# A nanobody against antibiotic biosynthesis monooxygenase

The target is antibiotic biosynthesis monooxygenase from Gammaproteobacteria.

Target sequence: MLTIIARPTVDPTQLEKVKAAMLELVMQSRQEEGCLFYELHQDKQQSNRFVFVETWQNKALWKQHMEGEAIRTFNEKISGAIIGFELQEMTKIA

Starting nanobody, numbered sequentially along the chain: QVQLVESGGGLVQPGGSLRLSCAASGSDSLVLSSGWYRQAPGKQRELVAHIRLFGFKNYADSVKGRFTISRDNAKNTVYLQMNSLKPEDTAVYYCNEDYIDFDDDDEDGLDFGESWGQGTQVTVSS

A model of the two together, with the target as the first chain:
């Protein structure tokens, strides 16, 4: 079981476009093989900062997601408007 | 591990153009960031340009408006288009990638890696 924390920082001048694309990505990703949990959070103080919390059956299925149509469509819609991105692997302990 | 091979360097007159390529091979990987660095004799290596996952690009002030970074994911290749070259751009140019390596057997663990190319010489001179 793989837990992923992804932390995009969005270009604040394109926030509504990117947020809409992120919501579509969430809905599509939840339908994918191996997706156990997929949730999007927005920072209350810096509204252009987001956190994806994801749980996948294994890293092979997460790799398939990252190479998949939902991510490809998302990337095309946002067109470089994610100006920062951090990725963490986590162990779920509770 | 990912192996990086640069090409496209050479000798060019001031005002000329070159296109550097960096081809990635070896491991099945997800690229998080690709970049070009340069080092002139006696100087520290400096960032020239990078492109992050999802396409955000950043450039050193000295090359803005003249250089363009791009990535072709289908070819696993990152490019640096260098226009309006100046003698100050003379350096060895290195390709760098940060990535996740999928060729390990740990189903639950991500293997983060970093690779550098061997460098390609760019010389701008009359």
């Amino acid at each position: 079981m793989l837990t992923i924390i992804a932390r995009p920082t969005v270009d604040p001048t394109q926030l509504e476009k990117v947020k809409a694309a992120m919501l579509e990505l969430v809905m599509q990703s939840r339908q994918e093989e191996g997706c156990l949990f997929y949730e999007l959070h927005q920072d209350k103080q810096q509204s252009n900062r987001f956190v994806f919390v994801e749980t996948w059956q294994n890293k092979a299925l997460w790799k398939q997601h990252m190479e998949g149509e939902a991510i490809r469509t998302f990337n095309e819609k946002i067109s470089g408007a994610i100006i920062g991105f951090e990725l963490q692997e986590m162990t779920k302990i509770a | 591990q990912v192996q990086l091979v640069e090409s496209g360097g050479g000798l060019v007159q001031p005002g000329g153009s070159l296109r550097l390529s960096c081809a990635a091979s070896g491991s099945d990987s997800l690229v998080l960031s690709s970049g070009w660095y340069r080092q002139a004799p006696g100087k520290q290596r400096e960032l020239v340009a990078h492109i992050r996952l999802f396409g955000f690009k950043n450039y050193a002030d000295s090359v803005k408006g003249r250089f363009t970074i791009s990535r072709d994911n289908a070819k696993n290749t990152v490019y640096l288009q260098m226009n309006s070259l100046k003698p100050e751009d003379t350096a060895v140019y290195y390709c760098n990638e940060d990535y996740i390596d999928f060729d390990d057997d740990d189903e639950d663990g991500l293997d983060f890696g970093e690779s550098w190319g061997q460098g390609t010489q760019v010389t701008v001179s009359s």

All structures here are computed, and every effect on binding is predicted from them rather than measured.

## CDR1 and CDR2

Relative to the starting design, L30T with G55D makes the predicted interaction far weaker. Leu30 in CDR1 rests against the target's helical residues Trp62 and Met66, while Gly55 in CDR2 only grazes target Gly80. The variant has no reliable pose. A shortened hydrophobic side chain or a constrained, newly charged loop could each be responsible.

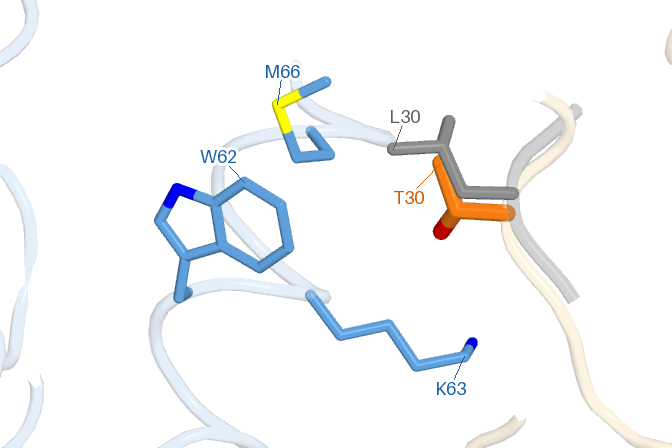
L30T near Trp62, Lys63 and Met66, with the old side chain gray, the new one orange and target residues blue. Throughout, dashed lines are the polar contacts of just the one model drawn; the text counts only contacts that most of the models share.

D28S in CDR1 with R52K in CDR2 produces about the same predicted binding, and neither is kept. Asp28 forms a salt bridge with target Lys63 but sits near the like-charged Glu67. Serine gives up both for a hydrogen bond to Lys63, plausibly an even trade. Lys52 loses arginine's faint contact with target Ile83 and Phe85.

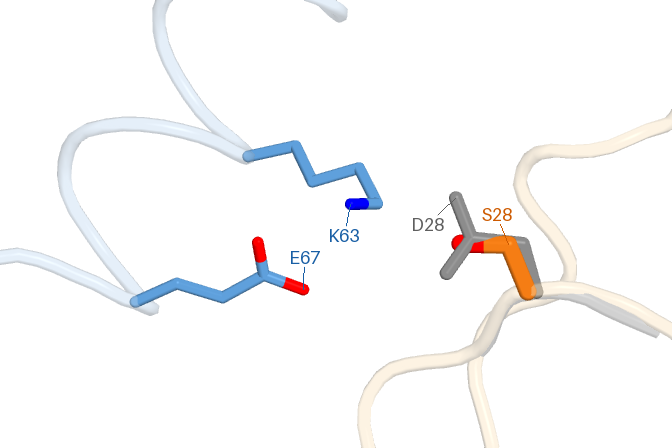
D28S with target Lys63 and Glu67.

## CDR3 and the surface around target Trp62

The pair L32N and L110N is expected to weaken the complex greatly. Leu32 in CDR1 has no steady target contact, but Leu110 in CDR3 nestles among target Leu2, Ile4, Lys59, Trp62 and Glu89, its backbone hydrogen-bonded to Glu89. No dependable pose emerges. A polar amide probably suits this largely greasy site poorly, though the swap at 32 may also disturb the nanobody itself.

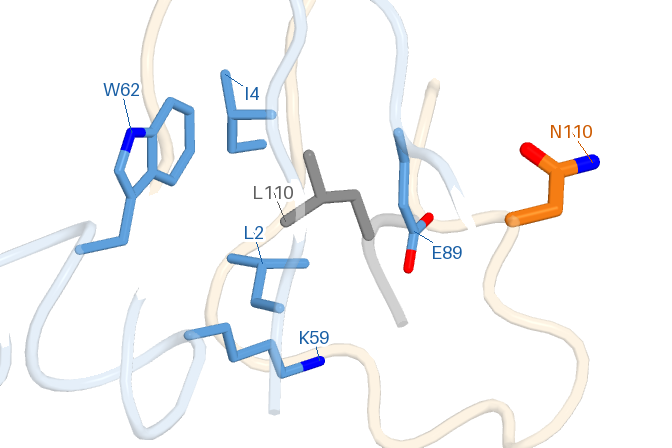
L110N laid onto the earlier design's pose, among target Leu2, Ile4, Lys59, Trp62 and Glu89.

Once L30E and L110F are in the sequence, predicted affinity is lower. Glu30 still touches target Met66, but loses Trp62 and brings a negative charge near Glu67. Phe110 keeps most of leucine's contacts, apart from Lys59. New contacts elsewhere, including binder Ile100 against target Leu87, do not compensate, and either swap could account for the loss.

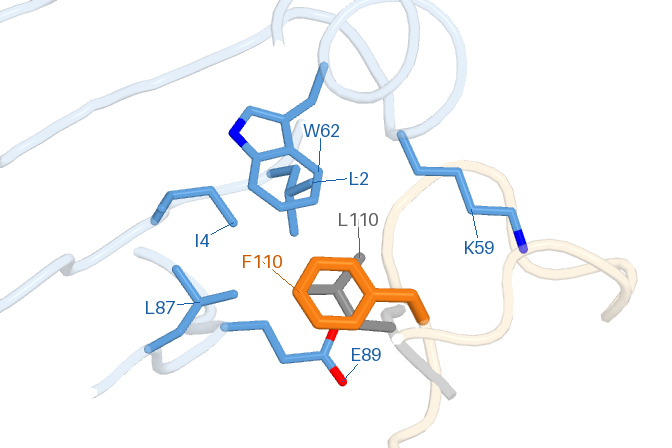
L110F with target Leu2, Ile4, Lys59, Trp62, Leu87 and Glu89.

The binder with D104Y should, by prediction, bind about as avidly as the starting design, so Asp104 stays. Its salt bridge to target Lys59 gives way to a glancing tyrosine contact. Binder Glu107 also loses its backbone hydrogen bond to Lys59, and Asp108 lets go of target Met1. These polar contacts may be worth little, perhaps because water competes for them.

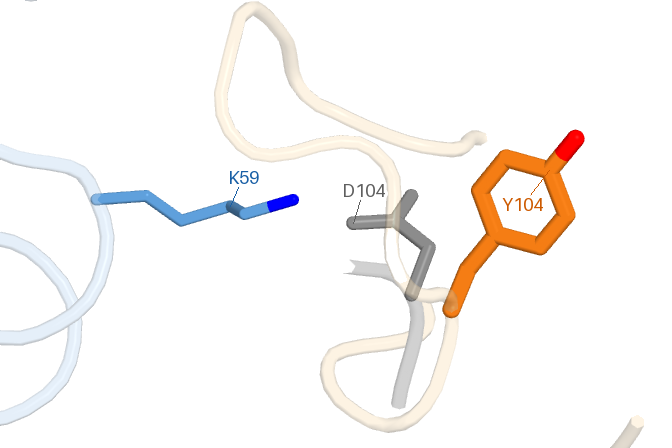
D104Y beside target Lys59.

One would expect the F112L variant to bind more weakly than the starting design. Phe112 in CDR3 lies against Leu87 on a target strand, whereas leucine finds no steady partner, presumably for lack of reach. Binder Phe54 also loses touch with target Ile78.

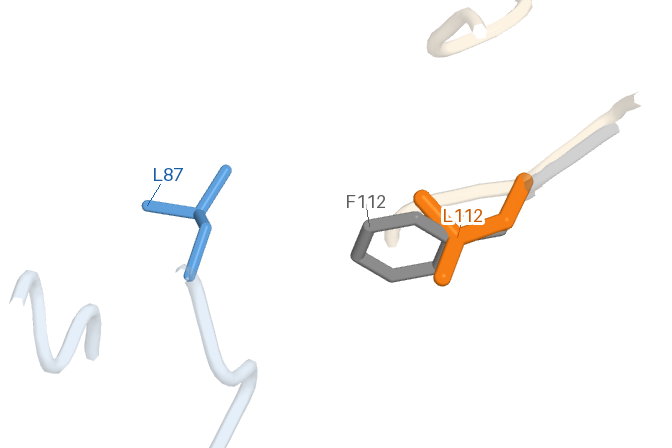
F112L beside target Leu87.

## Position 52 and the length of CDR3

Against the starting design, R52Q with E107P makes the modelled interaction stronger, and this variant becomes the best design so far. Gln52 brushes the target from Ile82 to Phe85, where arginine grazed only Ile83 and Phe85. Pro107 preserves glutamate's backbone-to-backbone hydrogen bond with target Lys59. Proline may stiffen the loop, and neutral glutamine may sit more easily by a hydrophobic strand, but the two effects cannot be separated.

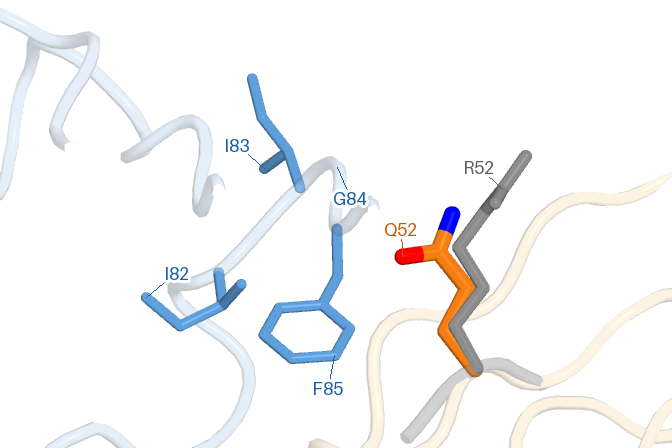
R52Q alongside target Ile82, Ile83, Gly84 and Phe85.

Compared with that design, D101H and F102N together produce far looser predicted binding. Asp101 hardly reaches target Lys59, while Phe102 lies against Lys59, Trp62 and Lys63. The variant cannot be placed with confidence. Losing a ring that covers tryptophan and the lysines' aliphatic stems is a likely cause, although His101 may contribute.

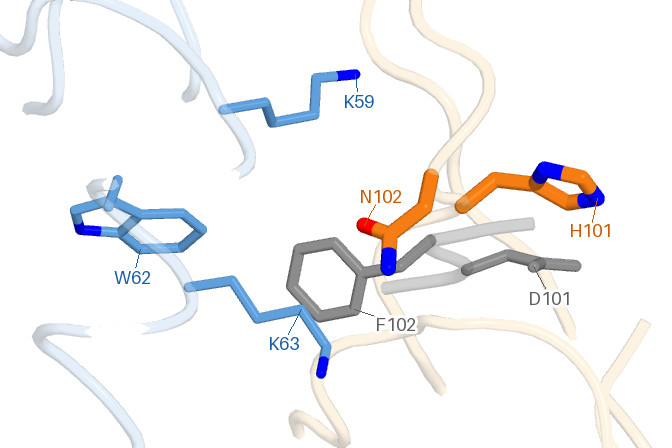
F102N and D101H near target Lys59, Trp62 and Lys63.

F112I is expected to weaken the complex. Like leucine, isoleucine fails to hold phenylalanine's contact with target Leu87. Hydrophobicity alone seems insufficient here without the ring's length and flat face.

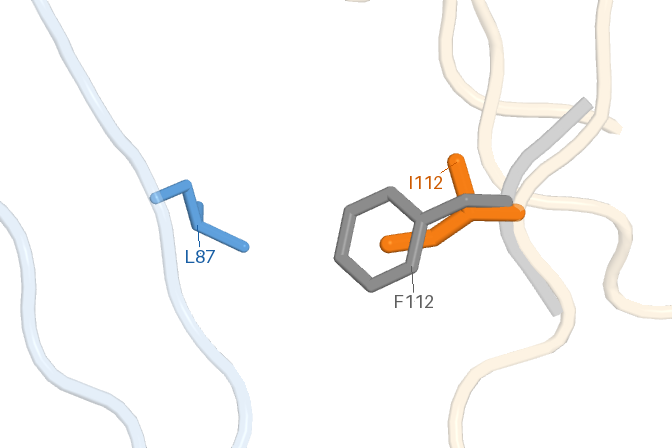
F112I beside target Leu87.

With G109S in the sequence, computed affinity is higher, and the swap joins the best design so far. Serine retains glycine's backbone hydrogen bond to target Lys59, while neighbouring Asp108 stops leaning on target Met1. The contacts do not explain the gain; replacing glycine may help the loop hold its bound shape.

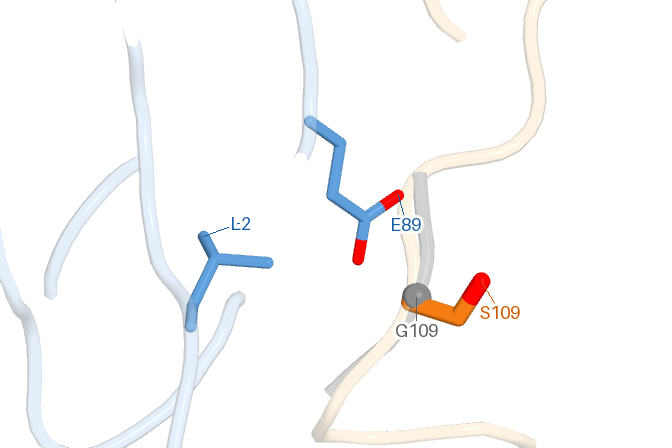
G109S near target Leu2 and Glu89.

The binder with D101W is predicted to bind less avidly than the best design so far. Tryptophan loses aspartate's slight contact with target Lys59 and finds no other, although binder Asp108 settles back against Met1. Bulk adds nothing at the interface here, and the aspartate may matter for loop shape or charge.

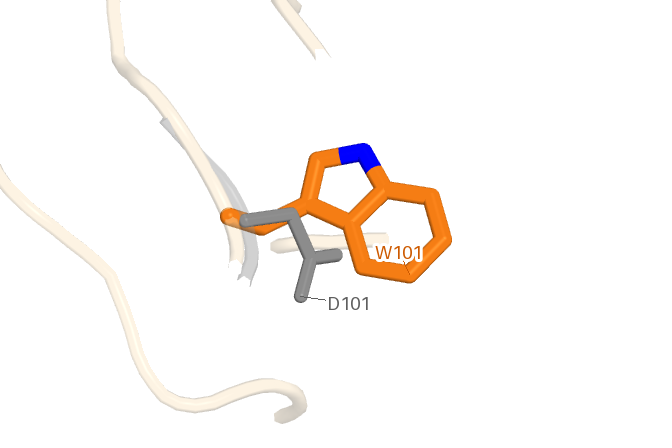
D101W, with no target residue close enough to be drawn.

One would also expect the variant with D101T and D106S to bind more weakly. Thr101 has no steady target contact, and Ser106 keeps aspartate's backbone hydrogen bond to target Lys59. Binder Phe56 gains target Ile82 and Asp108 regains Met1, so the contacts offer little explanation. Removing negative charge near Lys59 may be the cost.

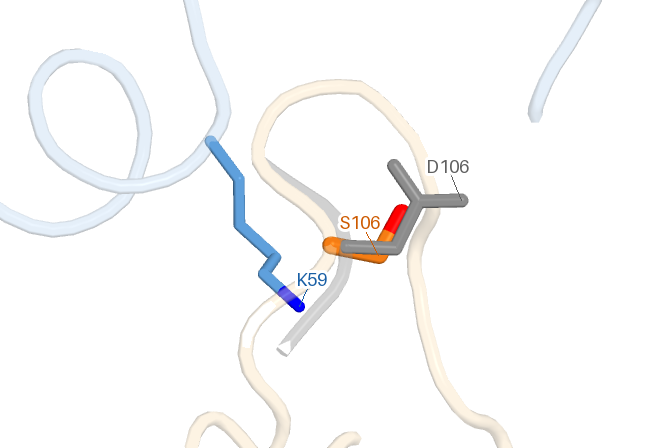
D106S beside target Lys59.

Relative to the best design so far, I100D with P107A makes the predicted interaction much weaker. Ile100 sits against target Trp62, and Pro107 makes the backbone link to Lys59; the variant has no trustworthy pose. A carboxylate against the tryptophan is the likelier culprit, but losing proline's rigidity could add to it.

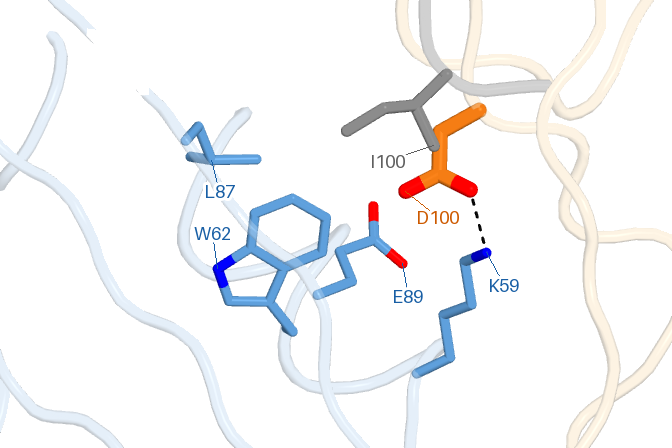
I100D with target Lys59, Trp62, Leu87 and Glu89.

F112K produces looser modelled binding. Lysine trades the ring's packing on target Leu87 for a hydrogen bond to that residue's backbone, and binder Ser109 gains one to target Glu89. These bonds apparently cannot replace the aromatic contact, which leucine and isoleucine also lost.

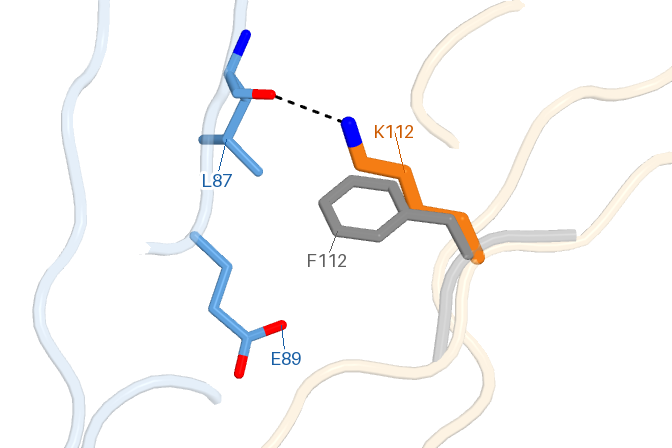
F112K with target Leu87 and Glu89.

## The hydrophobic contacts of CDR2 and CDR3

F54I is expected to weaken the complex sharply. Phe54 in CDR2 spans target Phe74, Asn75 and Ile78 on a helix, along with Ile82 and Phe85. Isoleucine keeps only Ile82 and Phe85, suggesting that it takes the ring to bridge helix and strand. Farther off, binder Leu110 loses target Ile4, and Asp28 is no longer close to Glu67.

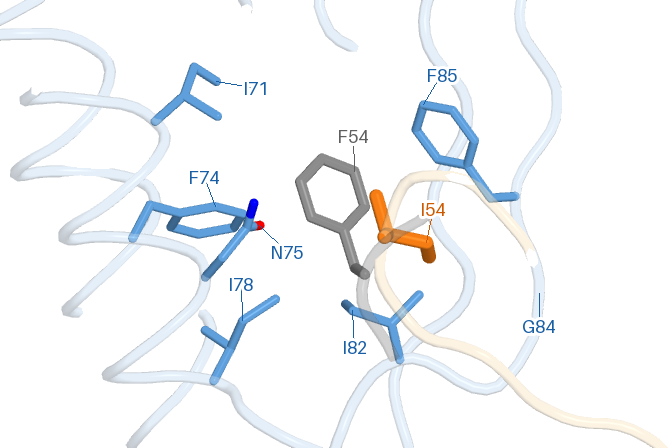
F54I among target Ile71, Phe74, Asn75, Ile78, Ile82 and Phe85.

Once L110M is in place, predicted affinity is far lower. Methionine keeps most of leucine's partners and the backbone bond to target Glu89, but exchanges Lys59 for Leu87, which binder Phe112 then loses. The longer, flexible chain may fit less snugly and displace its neighbour.

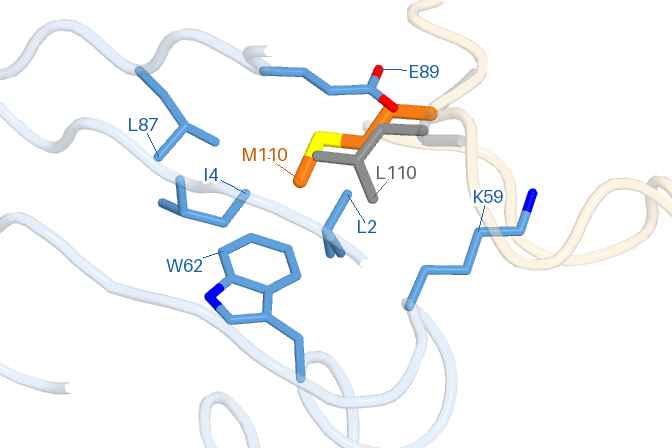
L110M with target Leu2, Ile4, Lys59, Trp62, Leu87 and Glu89.

The binder with F56A is predicted to bind more avidly than the best design so far, and takes its place. Alanine in CDR2 still touches target Ile83, as phenylalanine did. Binder Gln52 now rests on target Phe85 and hydrogen-bonds to its backbone, while Phe54 reaches target Ile71. Removing the ring probably lets the loop seat more closely.

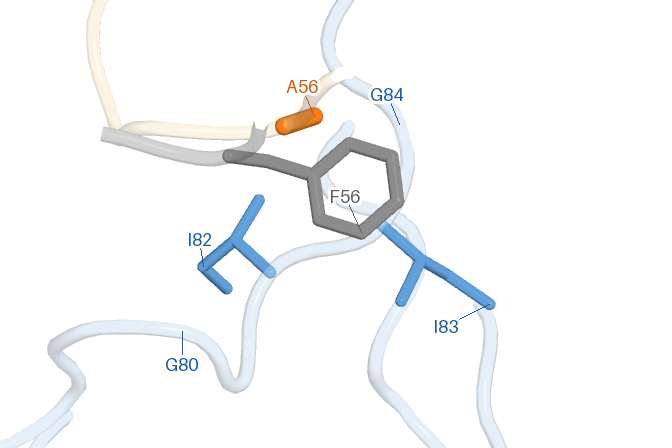
F56A near target Gly80, Ile82, Ile83 and Gly84.

One would expect the L110Y variant to bind far more weakly than the best design so far. Tyrosine holds none of leucine's contacts with target Leu2, Lys59, Trp62 and Glu89, and binder Asp104, Asp106 and Pro107 all lose their bonds to Lys59. Binder Leu32, Ile100 and Asp101 pick up target Leu87, Glu89 and Lys59, respectively. The bulky, hydroxyl-tipped ring seems to force CDR3 into a poorer arrangement.

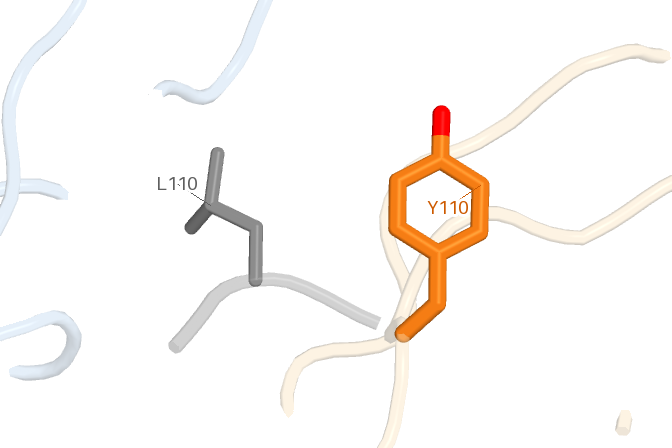
L110Y with the old binder laid onto the new pose and no target residue close enough to be drawn.

## The whole interface

The best design overall carries R52Q, F56A, E107P and G109S. It is predicted to bind far better than the starting nanobody, with a confidently modelled interface.

Final sequence: QVQLVESGGGLVQPGGSLRLSCAASGSDSLVLSSGWYRQAPGKQRELVAHIQLFGAKNYADSVKGRFTISRDNAKNTVYLQMNSLKPEDTAVYYCNEDYIDFDDDDPDSLDFGESWGQGTQVTVSS

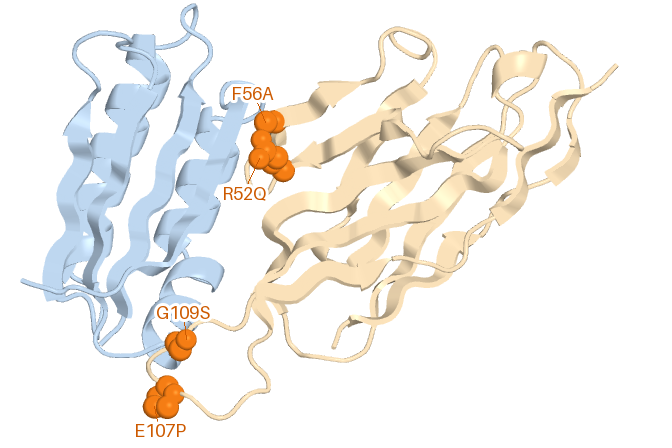
The final complex, with the target pale blue, the binder pale orange and the side chains that differ from the start as orange spheres.

The predictions favor well-fitted hydrophobic side chains at a few binder positions. Phe54 bridges the target's Ile71–Asn75 helical surface and Phe85, Leu110 fills the site by target Leu2 and Trp62, and Phe112 reaches target Leu87 and Glu89. Leu30, Ile100 and Phe102 surround target Trp62 and look worth keeping, though each was changed only alongside another residue.

Around these anchors, the models favor a small side chain at binder position 56, beside a Gln52 that bonds to the target's Phe85 backbone. In CDR3 they favor Ser109, Asp101 and Pro107, the last introduced together with Gln52. The salt bridges from Asp28 and Asp104 appear negotiable.

They argue against giving up the rings at 54 and 112, replacing Leu110 with anything longer or bulkier, and, less certainly, putting polar or charged groups against target Trp62.